The target is a beta-hydroxyacyl-ACP dehydratase from Planctomycetota.

Target sequence: MSIDAIIDPATIDTEQVVFGPEEIRRRNFQRNDMELLHRIVHFDPENSTIAGVHEVKDDAFWTSGHFPDRPLLPGVLMIETAGQLCSFYYGEASGNEDDIVGFAACENVRFKGIVEPGNELLMVGEMIALRSRLAKFSAQGYVNGERVFEGTIVGMKI

Starting minibinder sequence: STPEERGSALFELAISKHADLLRYAMEGDNTIEGFAAQVDDIIATLQQAAKTDPDNEDLQKRVARLIAKLEYYKKDGAENYPESVAMADAFQGR

Computed backbone of the complex, before any changes:
């Protein structure tokens, strides 16, 4: 049994570049090995939805340790990818370039599949609640059209 | 201008106000009353767009969908994280 898709992943062109790395850096403050979000492929502020791609590389900082001889994307980095997506949504939708958005909470997180080097992780987000210095996002991650991650991300300006 | 042009302009104004709401909500000095007032203003703007171009079925659906989301914002706030707010205030030097 699954939660309804925010957007049917089959309808998203994951090769389209709506915003590239330079535009992402303008809104998000992660740099270097912490830059997990490689492009935004969908941005719809009318419906409060966004999608971005994390290209899972075989030379990423975690591959030698998680796990030796069996590199698998750490589940916590799927959460971080979702956080970077939601932070970018906030900056782009609001026009803000100065605010750092941090995690207040993660709720109902489920890891539903394995992600390996060579995969493209498509993260889809929707802002579902907004109030009192917090923005709440639903996030769903996909590899090859299959859901591998879902959860709720609560962000706040810090 | 035509009803379509005026309705579209009002809808785009509501989208711009929605962007302002997002900024306001994330500030440390916002208030519940201020947030609700801005939500109500956006809803009123969307209602005006719908009235201005009443035969535009696409606009009517988009207006209704966005109003429903905005009403949900007023109902379901993120008030359950007072510790996170206190942490953010301390980090910002409050």
């Amino acid at each position: 049994m699954s939660i309804d898709a925010i957007i049917d992943p089959a309808t998203i062109d994951t090769e389209q570049v709506v915003f590239g790395p330079e535009e992402i850096r303008r809104r998000n403050f992660q740099r270097n090995d912490m830059e997990l979000l490689h492009r935004i492929v969908h941005f719809d502020p009318e419906n409060s939805t966004i999608a971005g791609v994390h290209e899972v590389k075989d030379d990423a900082f975690w591959t030698s340790g998680h796990f030796p001889d069996r590199p698998l994307l750490p589940g916590v980095l799927m959460i971080e990818t979702a956080g970077q997506l939601c932070s970018f949504y906030y900056g782009e939708a609001s026009g803000n370039e100065d605010d750092i958005v941090g995690f207040a909470a993660c709720e109902n997180v489920r890891f539903k599949g394995i992600v390996e080097p060579g995969n493209e992780l498509l993260m889809v987000g929707e802002m579902i609640a907004l109030r009192s210095r917090l923005a709440k996002f639903s996030a769903q991650g996909y590899v090859n059209g299959e859901r591998v991650f879902e959860g709720t991300i609560v962000g706040m300006k810090i | 201008s035509t009803p379509e042009e005026r309705g579209s302009a009002l809808f785009e104004l509501a989208i711009s106000k929605h962007a302002d709401l997002l900024r306001y909500a994330m500030e440390g000095d916002n208030t519940i009353e201020g947030f609700a007032a801005q939500v109500d203003d956006i809803i009123a703007t969307l209602q005006q767009a719908a009235k201005t171009d009443p035969d535009n079925e696409d606009l009517q659906k988009r207006v209704a969908r966005l109003i429903a989301k905005l009403e949900y914002y007023k109902k379901d706030g993120a008030e359950n994280y007072p510790e996170s707010v206190a942490m953010a205030d301390a980090f910002q030097g409050r």

All structures and effects on binding described here come from computation rather than measurement.

The first mutant changes the binder's isoleucine 15 to threonine, arginine 23 to lysine and glutamate 27 to leucine. It is predicted to be strongly deleterious, so the starting design remains the running best. In the first helix, Ile15 rests against target Glu46 and Arg23 hydrogen-bonds to the backbone of target Ser94, while loop residue Glu27 grazes target Arg133 and Lys157. The mutant cannot be placed reliably on the target, leaving its contacts unknown.

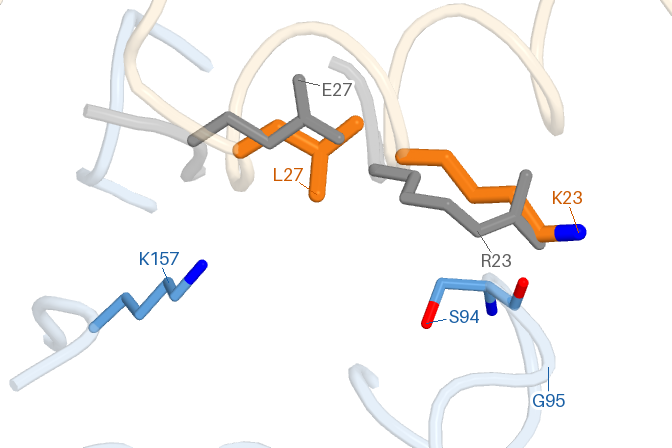
Arginine 23 to lysine and glutamate 27 to leucine, with old side chains gray, new ones orange, and target Ser94, Gly95 and Lys157 blue. Only one of the repeated predictions is pictured each time, with dashes for its possible hydrogen bonds; the discussion ignores those that don't recur across predictions.

Changing alanine 25 to leucine, arginine 62 to lysine and lysine 69 to glycine is expected to hurt greatly. Binder Ala25 lies against target Leu130 and shares a backbone hydrogen bond with target Arg133, which may leave little room for leucine. In the third helix, Arg62 and Lys69 form salt bridges with target Glu46 and Glu126, respectively. No dependable complex emerges, but glycine could not keep the latter bridge.

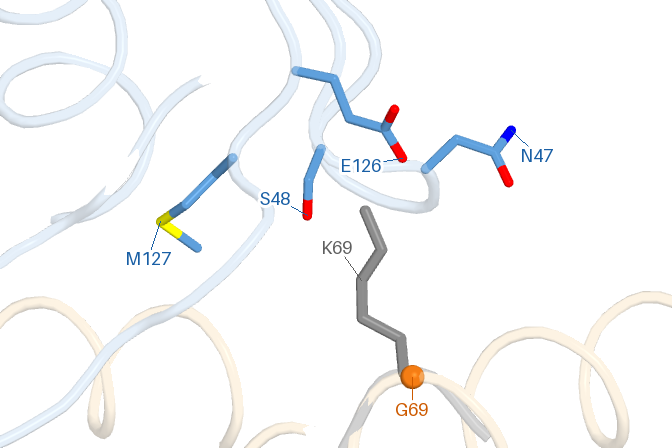
Lysine 69 to glycine, overlaid on the earlier pose beside target Asn47, Ser48, Glu126 and Met127.

A mutant combining arginine 65 to lysine, aspartate 76 to glutamine and phenylalanine 91 to lysine, all in the third helix, is predicted to be highly deleterious. Lys65 keeps the hydrogen bond to target Asn47 but loses the salt bridge with target Glu46, and Lys91 gives up the hydrophobic contact with target Ile158. The binder shifts, and Gln76 settles against target Ala129, apparently too small a gain to compensate.

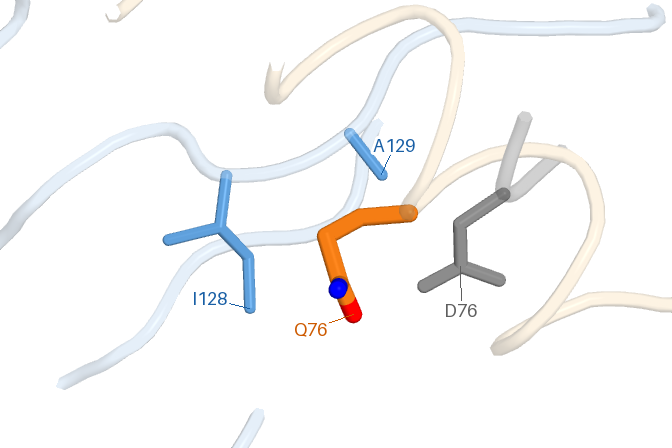
Aspartate 76 to glutamine, with target Ile128 and Ala129.

Mutating isoleucine 32 to valine, lysine 69 to glycine and glutamate 79 to arginine is expected to hurt severely. In the running best, target Arg131 touches Ile32 of the binder's second helix and pairs with binder Glu79. The mutant's placement is uncertain, but Arg79 could turn that attraction into repulsion, while glycine removes the partner of target Glu126.

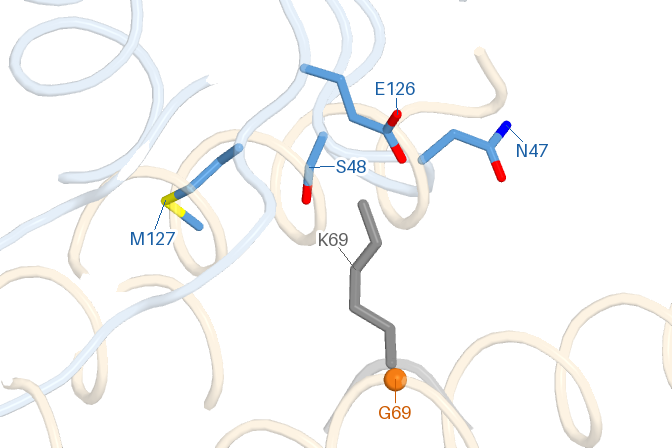
Lysine 69 to glycine, superposed on the earlier pose with target Asn47, Ser48, Glu126 and Met127.

Together, asparagine 30 to valine, tyrosine 72 to histidine and glutamine 92 to leucine are predicted to be neutral, and they are not kept. Loop residue Val30 makes firmer contact with target Ser132, and His72, like the tyrosine, only brushes target Ile128. Leu92 stays against target Ile158 but loses the hydrogen bond to its backbone. Elsewhere, binder Glu27 gains a salt bridge with target Lys157 while binder Phe91 leaves Ile158, so gains and losses may cancel.

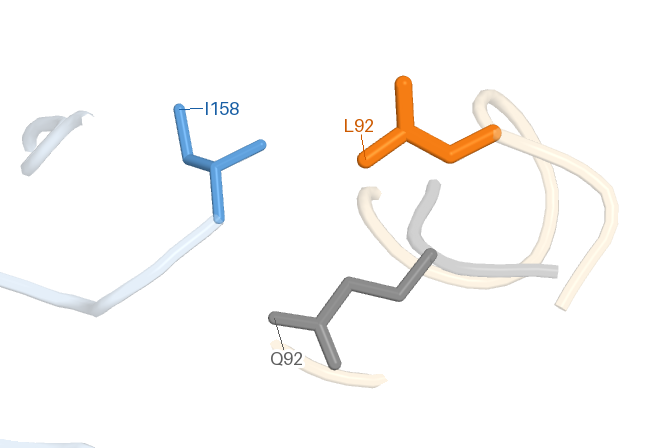
Glutamine 92 to leucine beside target Ile158, with the old binder overlaid on the new pose.

The next mutant carries leucine 22 to phenylalanine, isoleucine 32 to leucine and arginine 65 to serine, and is expected to hurt binding greatly. Binder Leu22 nestles among target Tyr90, Ala93, Ser94, Met127 and Leu130. Phenylalanine reaches target Tyr89 but loses Tyr90 and Met127, suggesting that a flat ring fits this patch less well. Ser65 lacks the arginine's links to target Glu46 and Asn47, whereas Leu32 preserves the contact with target Arg131.

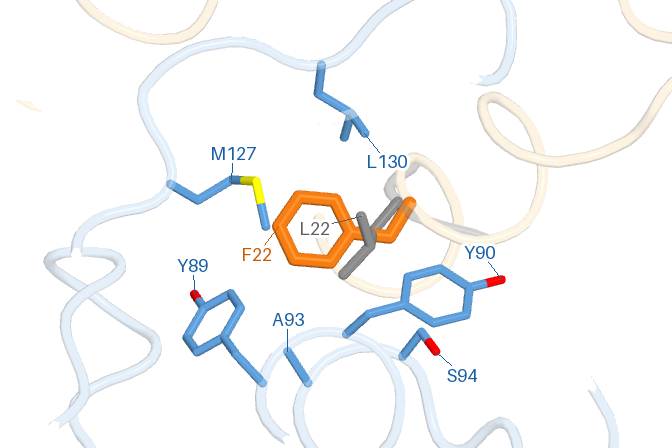
Leucine 22 to phenylalanine among target Tyr89, Tyr90, Ala93, Ser94, Met127 and Leu130.

With leucine 21 to phenylalanine, tyrosine 81 to methionine and aspartate 89 to tyrosine, the predicted effect is strongly deleterious. Originally, Leu21 touches target Leu130, and Tyr81 covers target Ala105, Leu134 and Val154 while hydrogen-bonding to target Glu107. Asp89 forms a salt bridge with target Arg133. The mutations remove the hydroxyl and the charge behind these polar links, though the resulting complex is too uncertain to interpret.

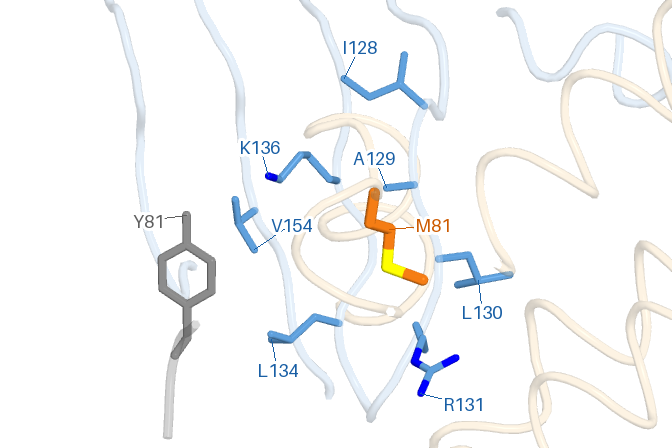
Tyrosine 81 to methionine, overlaid on the earlier pose near target Leu130, Arg131, Leu134, Lys136 and Val154.

Introducing phenylalanine 11 to tyrosine, alanine 25 to aspartate and alanine 88 to methionine is expected to hurt badly. In the running best, Phe11 meets target Glu46, Ala25 meets target Leu130, and Ala88 lies against target Met156 and Ile158. No credible binding mode is found. Since the mutant bearing Leu25 also fares poorly, this position may need a small residue, although neither mutation is tested alone.

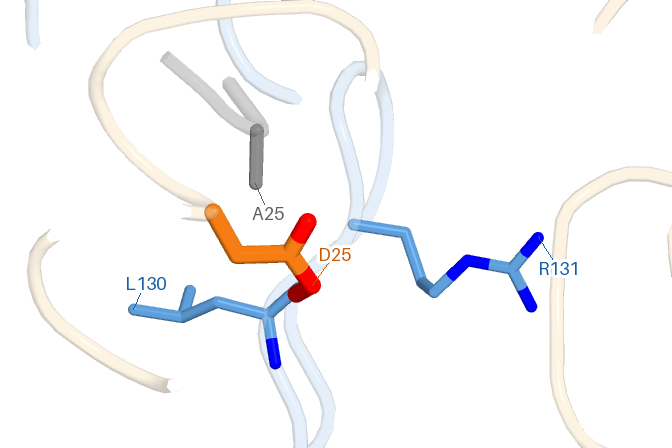
Alanine 25 to aspartate, with target Leu130 and Arg131.

The combination of isoleucine 32 to leucine, phenylalanine 35 to tyrosine and lysine 69 to glutamate is predicted to be severely deleterious. Before mutation, the binder's second helix presents Ile32 to target Arg131, and Phe35 to both Arg131 and target Leu130. The new contacts are unresolved, but Glu69 would put a negative charge opposite target Glu126, a plausible source of repulsion.

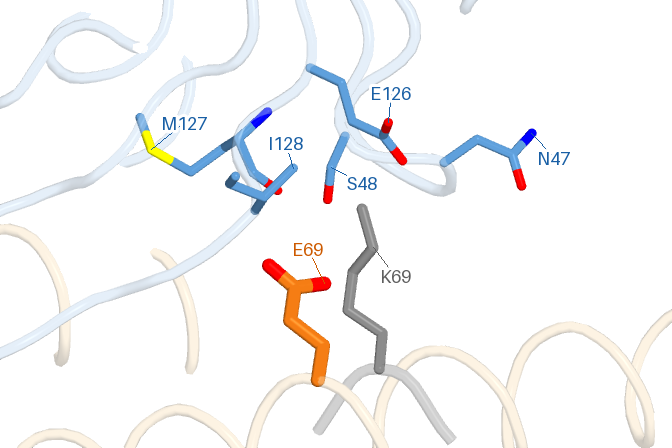
Lysine 69 to glutamate, with target Asn47, Ser48, Glu126, Met127 and Ile128.

Changing leucine 21 to methionine, phenylalanine 35 to tryptophan and arginine 65 to asparagine is expected to hurt greatly. Binder Leu21 and Phe35 both press on target Leu130, so reshaping them together could spoil that hydrophobic fit. Asparagine also cannot form the arginine's salt bridge with target Glu46. Without a trustworthy model of the complex, both explanations are tentative.

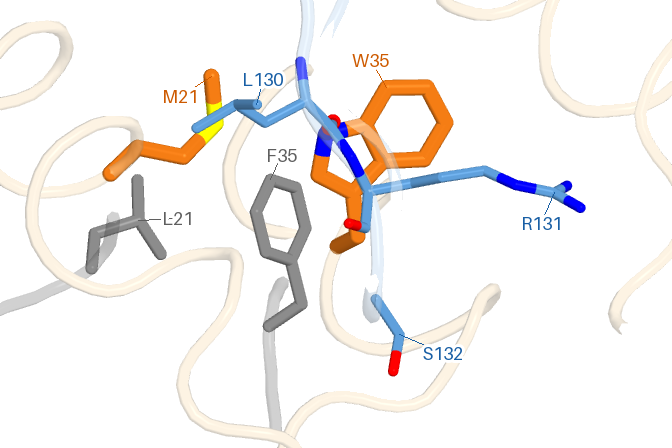
Phenylalanine 35 to tryptophan and leucine 21 to methionine, with target Leu130, Arg131 and Ser132.

For arginine 65 to methionine, tyrosine 73 to alanine and tyrosine 81 to serine, the predicted effect is deleterious. Met65 loses the salt bridge with target Glu46 and only skims target Asn47. Removing the rings takes position 73 off target Ala129 and Leu130, and position 81 off the patch around target Leu134. The binder repositions, bringing its Ala19 against target Ser94 but breaking the bridge between its Lys69 and target Glu126.

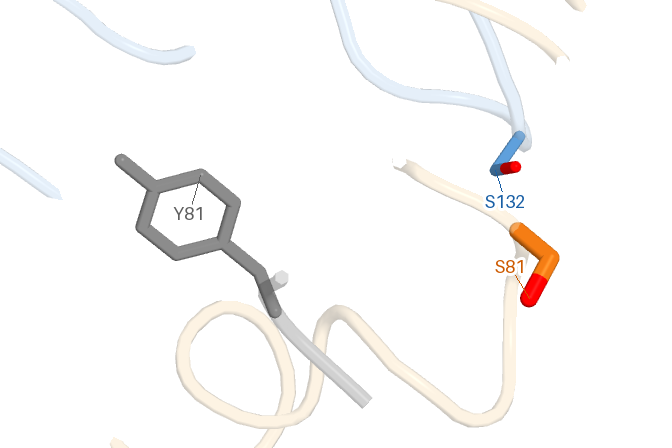
Tyrosine 81 to serine near target Ser132, with the old binder overlaid on the new pose.

Another mutant has histidine 18 to tyrosine, isoleucine 32 to valine and arginine 65 to isoleucine, a set predicted to be highly deleterious. In the first helix, His18 makes only glancing contact with target Pro45, Ser48 and Met127. Valine shortens the side chain facing target Arg131, and isoleucine cannot supply the polar links to target Glu46 and Asn47. The mutant has no reliable bound position, so the cause remains open.

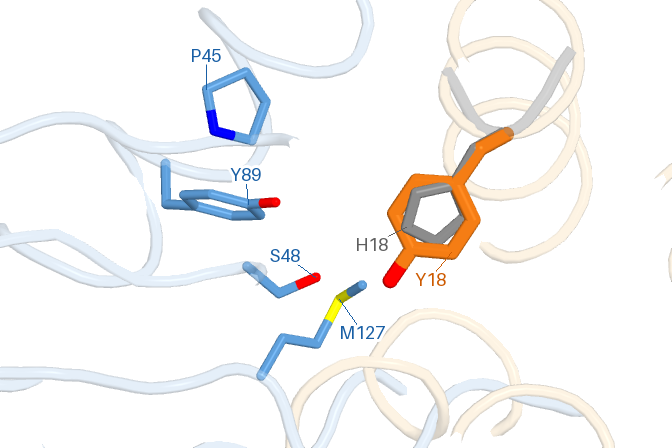
Histidine 18 to tyrosine, overlaid on the earlier pose with target Pro45, Ser48, Tyr89 and Met127.

Mutating arginine 23 to lysine, arginine 62 to proline and glutamine 92 to leucine is expected to hurt, and the starting design is still the running best. Lys23 and Leu92 lose hydrogen bonds to the backbones of target Ser94 and Ile158, respectively. Pro62 forfeits the salt bridge with target Glu46 and, lacking a backbone amide hydrogen, may also strain the third helix.

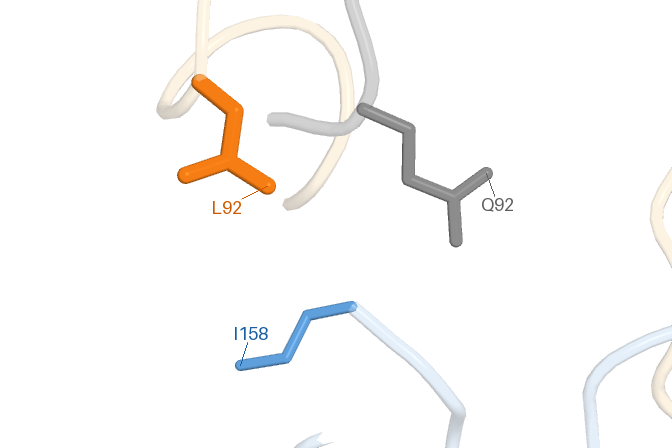
Glutamine 92 to leucine at target Ile158, with the old binder superposed on the new pose.

A mutant with leucine 21 to arginine, alanine 78 to leucine and phenylalanine 91 to tyrosine is predicted to be strongly deleterious. The original residues lie against target Leu130, Leu134 and Ile158, respectively. Adding charge, bulk and a hydroxyl at these nonpolar contacts could disrupt them, but the modelled complex is too doubtful to show which matters.

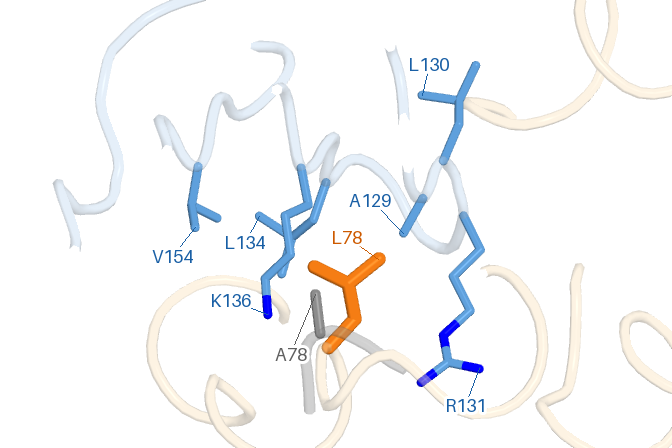
Alanine 78 to leucine, with target Ala129, Leu130, Arg131, Leu134, Lys136 and Val154.

Changing isoleucine 15 to methionine, glutamate 27 to proline and glycine 77 to phenylalanine is expected to help greatly, and this mutant becomes the running best. The longer Met15 keeps its contact with target Glu46 and extends to target Pro45. In the third helix, where Gly77 has no lasting contact, Phe77 lies against target Arg131 and Ser132. Pro27, like the glutamate, only grazes target Arg133 and Lys157, but it may stiffen the loop. Elsewhere, binder Ala19 meets target Ser94, binder Asn30 hydrogen-bonds to Ser132, and binder Met26 trades target Met156 for Val101. Binder Ile32 and Phe35 release Arg131, suggesting that the new ring takes over their role. The benefit cannot be assigned to any single mutation.

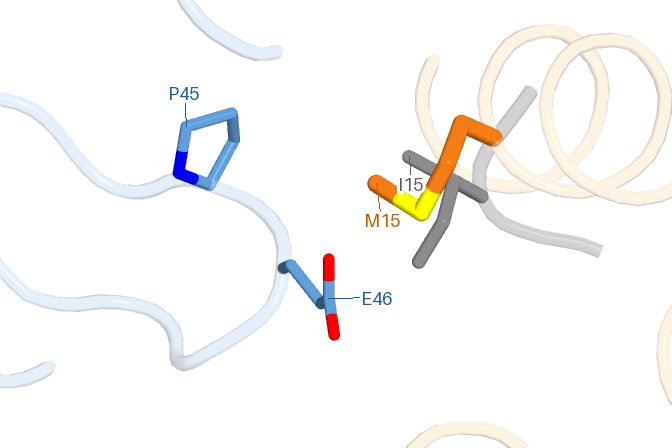
Isoleucine 15 to methionine, with target Pro45 and Glu46.

On this background, histidine 18 to phenylalanine, lysine 69 to arginine and glutamine 92 to leucine are predicted to be beneficial, and all are carried forward. In the parent, Lys69 hydrogen-bonds to target Ser48 and the backbone of target Asn47. Arg69 rests on Ser48, bonds to the backbones of target Asn47 and Met127, and forms a salt bridge with target Glu126. Its broad guanidinium group may be well suited to spanning these partners. Phe18 stays in only light contact with the target. Leu92 exchanges hydrogen bonds to target Arg133 and the Lys157 backbone for packing against Arg133, which also loses its salt bridge to binder Asp89. Arg69 is a plausible contributor, but its effect is not isolated.

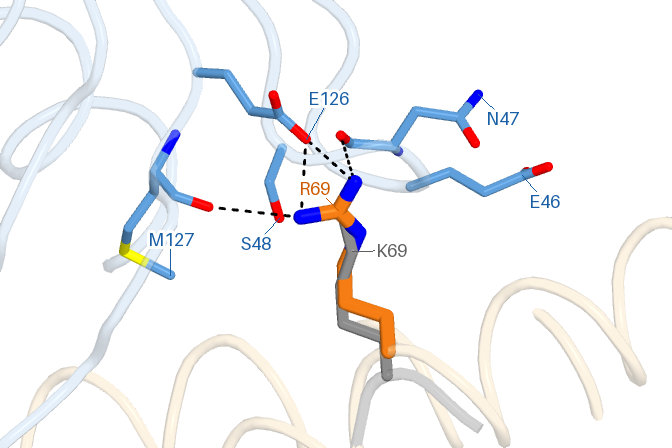
Lysine 69 to arginine, with target Glu46, Asn47, Ser48, Glu126 and Met127.

Introducing glycine 28 to arginine, arginine 69 to lysine and phenylalanine 77 to histidine is expected to hurt, so the running best stands. Lys69 keeps the salt bridge with target Glu126 but loses the hydrogen bonds to the backbones of target Asn47 and Met127. The smaller, more polar His77 touches target Arg131 but no longer Ser132. In the loop, Arg28 gains a backbone hydrogen bond to target Arg133 as binder Pro27 loses its own. The changes at positions 69 and 77 could each account for the decline.

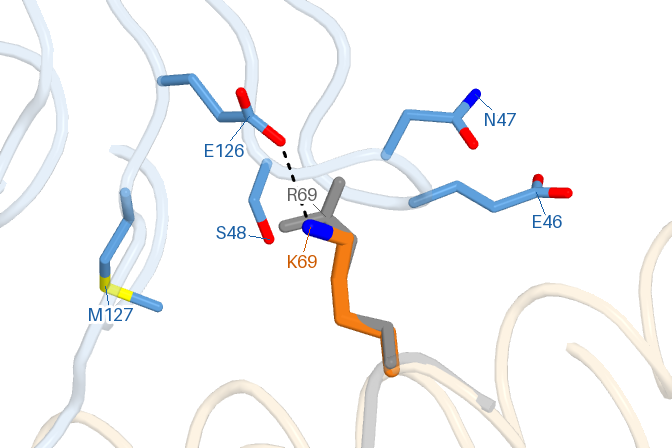
Arginine 69 to lysine, with target Glu46, Asn47, Ser48, Glu126 and Met127.

The best design overall carries Met15, Phe18, Pro27, Arg69, Phe77 and Leu92. Its interface is modelled with confidence, and it is predicted to bind far better than the starting design.

Final sequence: STPEERGSALFELAMSKFADLLRYAMPGDNTIEGFAAQVDDIIATLQQAAKTDPDNEDLQKRVARLIARLEYYKKDFAENYPESVAMADAFLGR

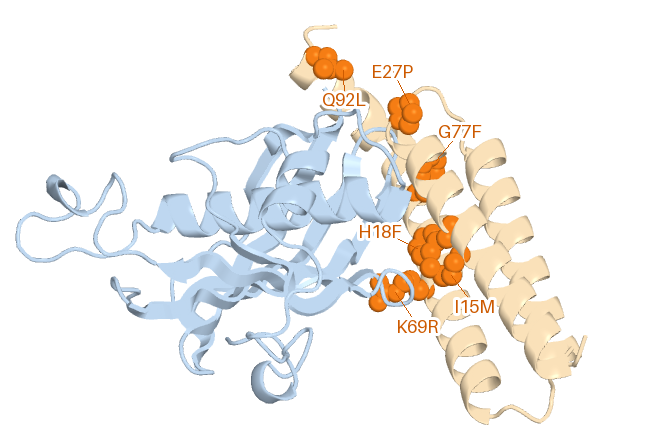
The whole final complex, with the target pale blue, the binder pale orange and side chains that differ from the start as orange spheres.

The predictions favor a hydrophobic center in which binder Leu21, Leu22, Ala25, Met26 and Phe35 surround target Leu130, with Leu22 and Met26 also reaching target Tyr90. Around it, they favor methionine at binder position 15 against target Pro45 and Glu46, and aromatic rings at binder positions 73, 77 and 91. Tyr73 covers target Met127 and Ala129, Phe77 covers target Arg131 and Ser132, and Phe91 meets target Phe103, Ala104, Met156 and Ile158. The preferred polar anchors are binder arginines: Arg23 at the backbone of target Ser94, Arg62 opposite target Glu46, and Arg69 linking target Glu126 with nearby backbone groups.

Because mutations always come in groups, the cautions are inferences. The predictions disfavor added bulk or charge around target Leu130, loss of the positive charge at binder position 69, and small or polar replacements for the interface rings. They also favor keeping binder Arg65, since every mutant replacing it fares worse, although it makes no steady target contact in the final design.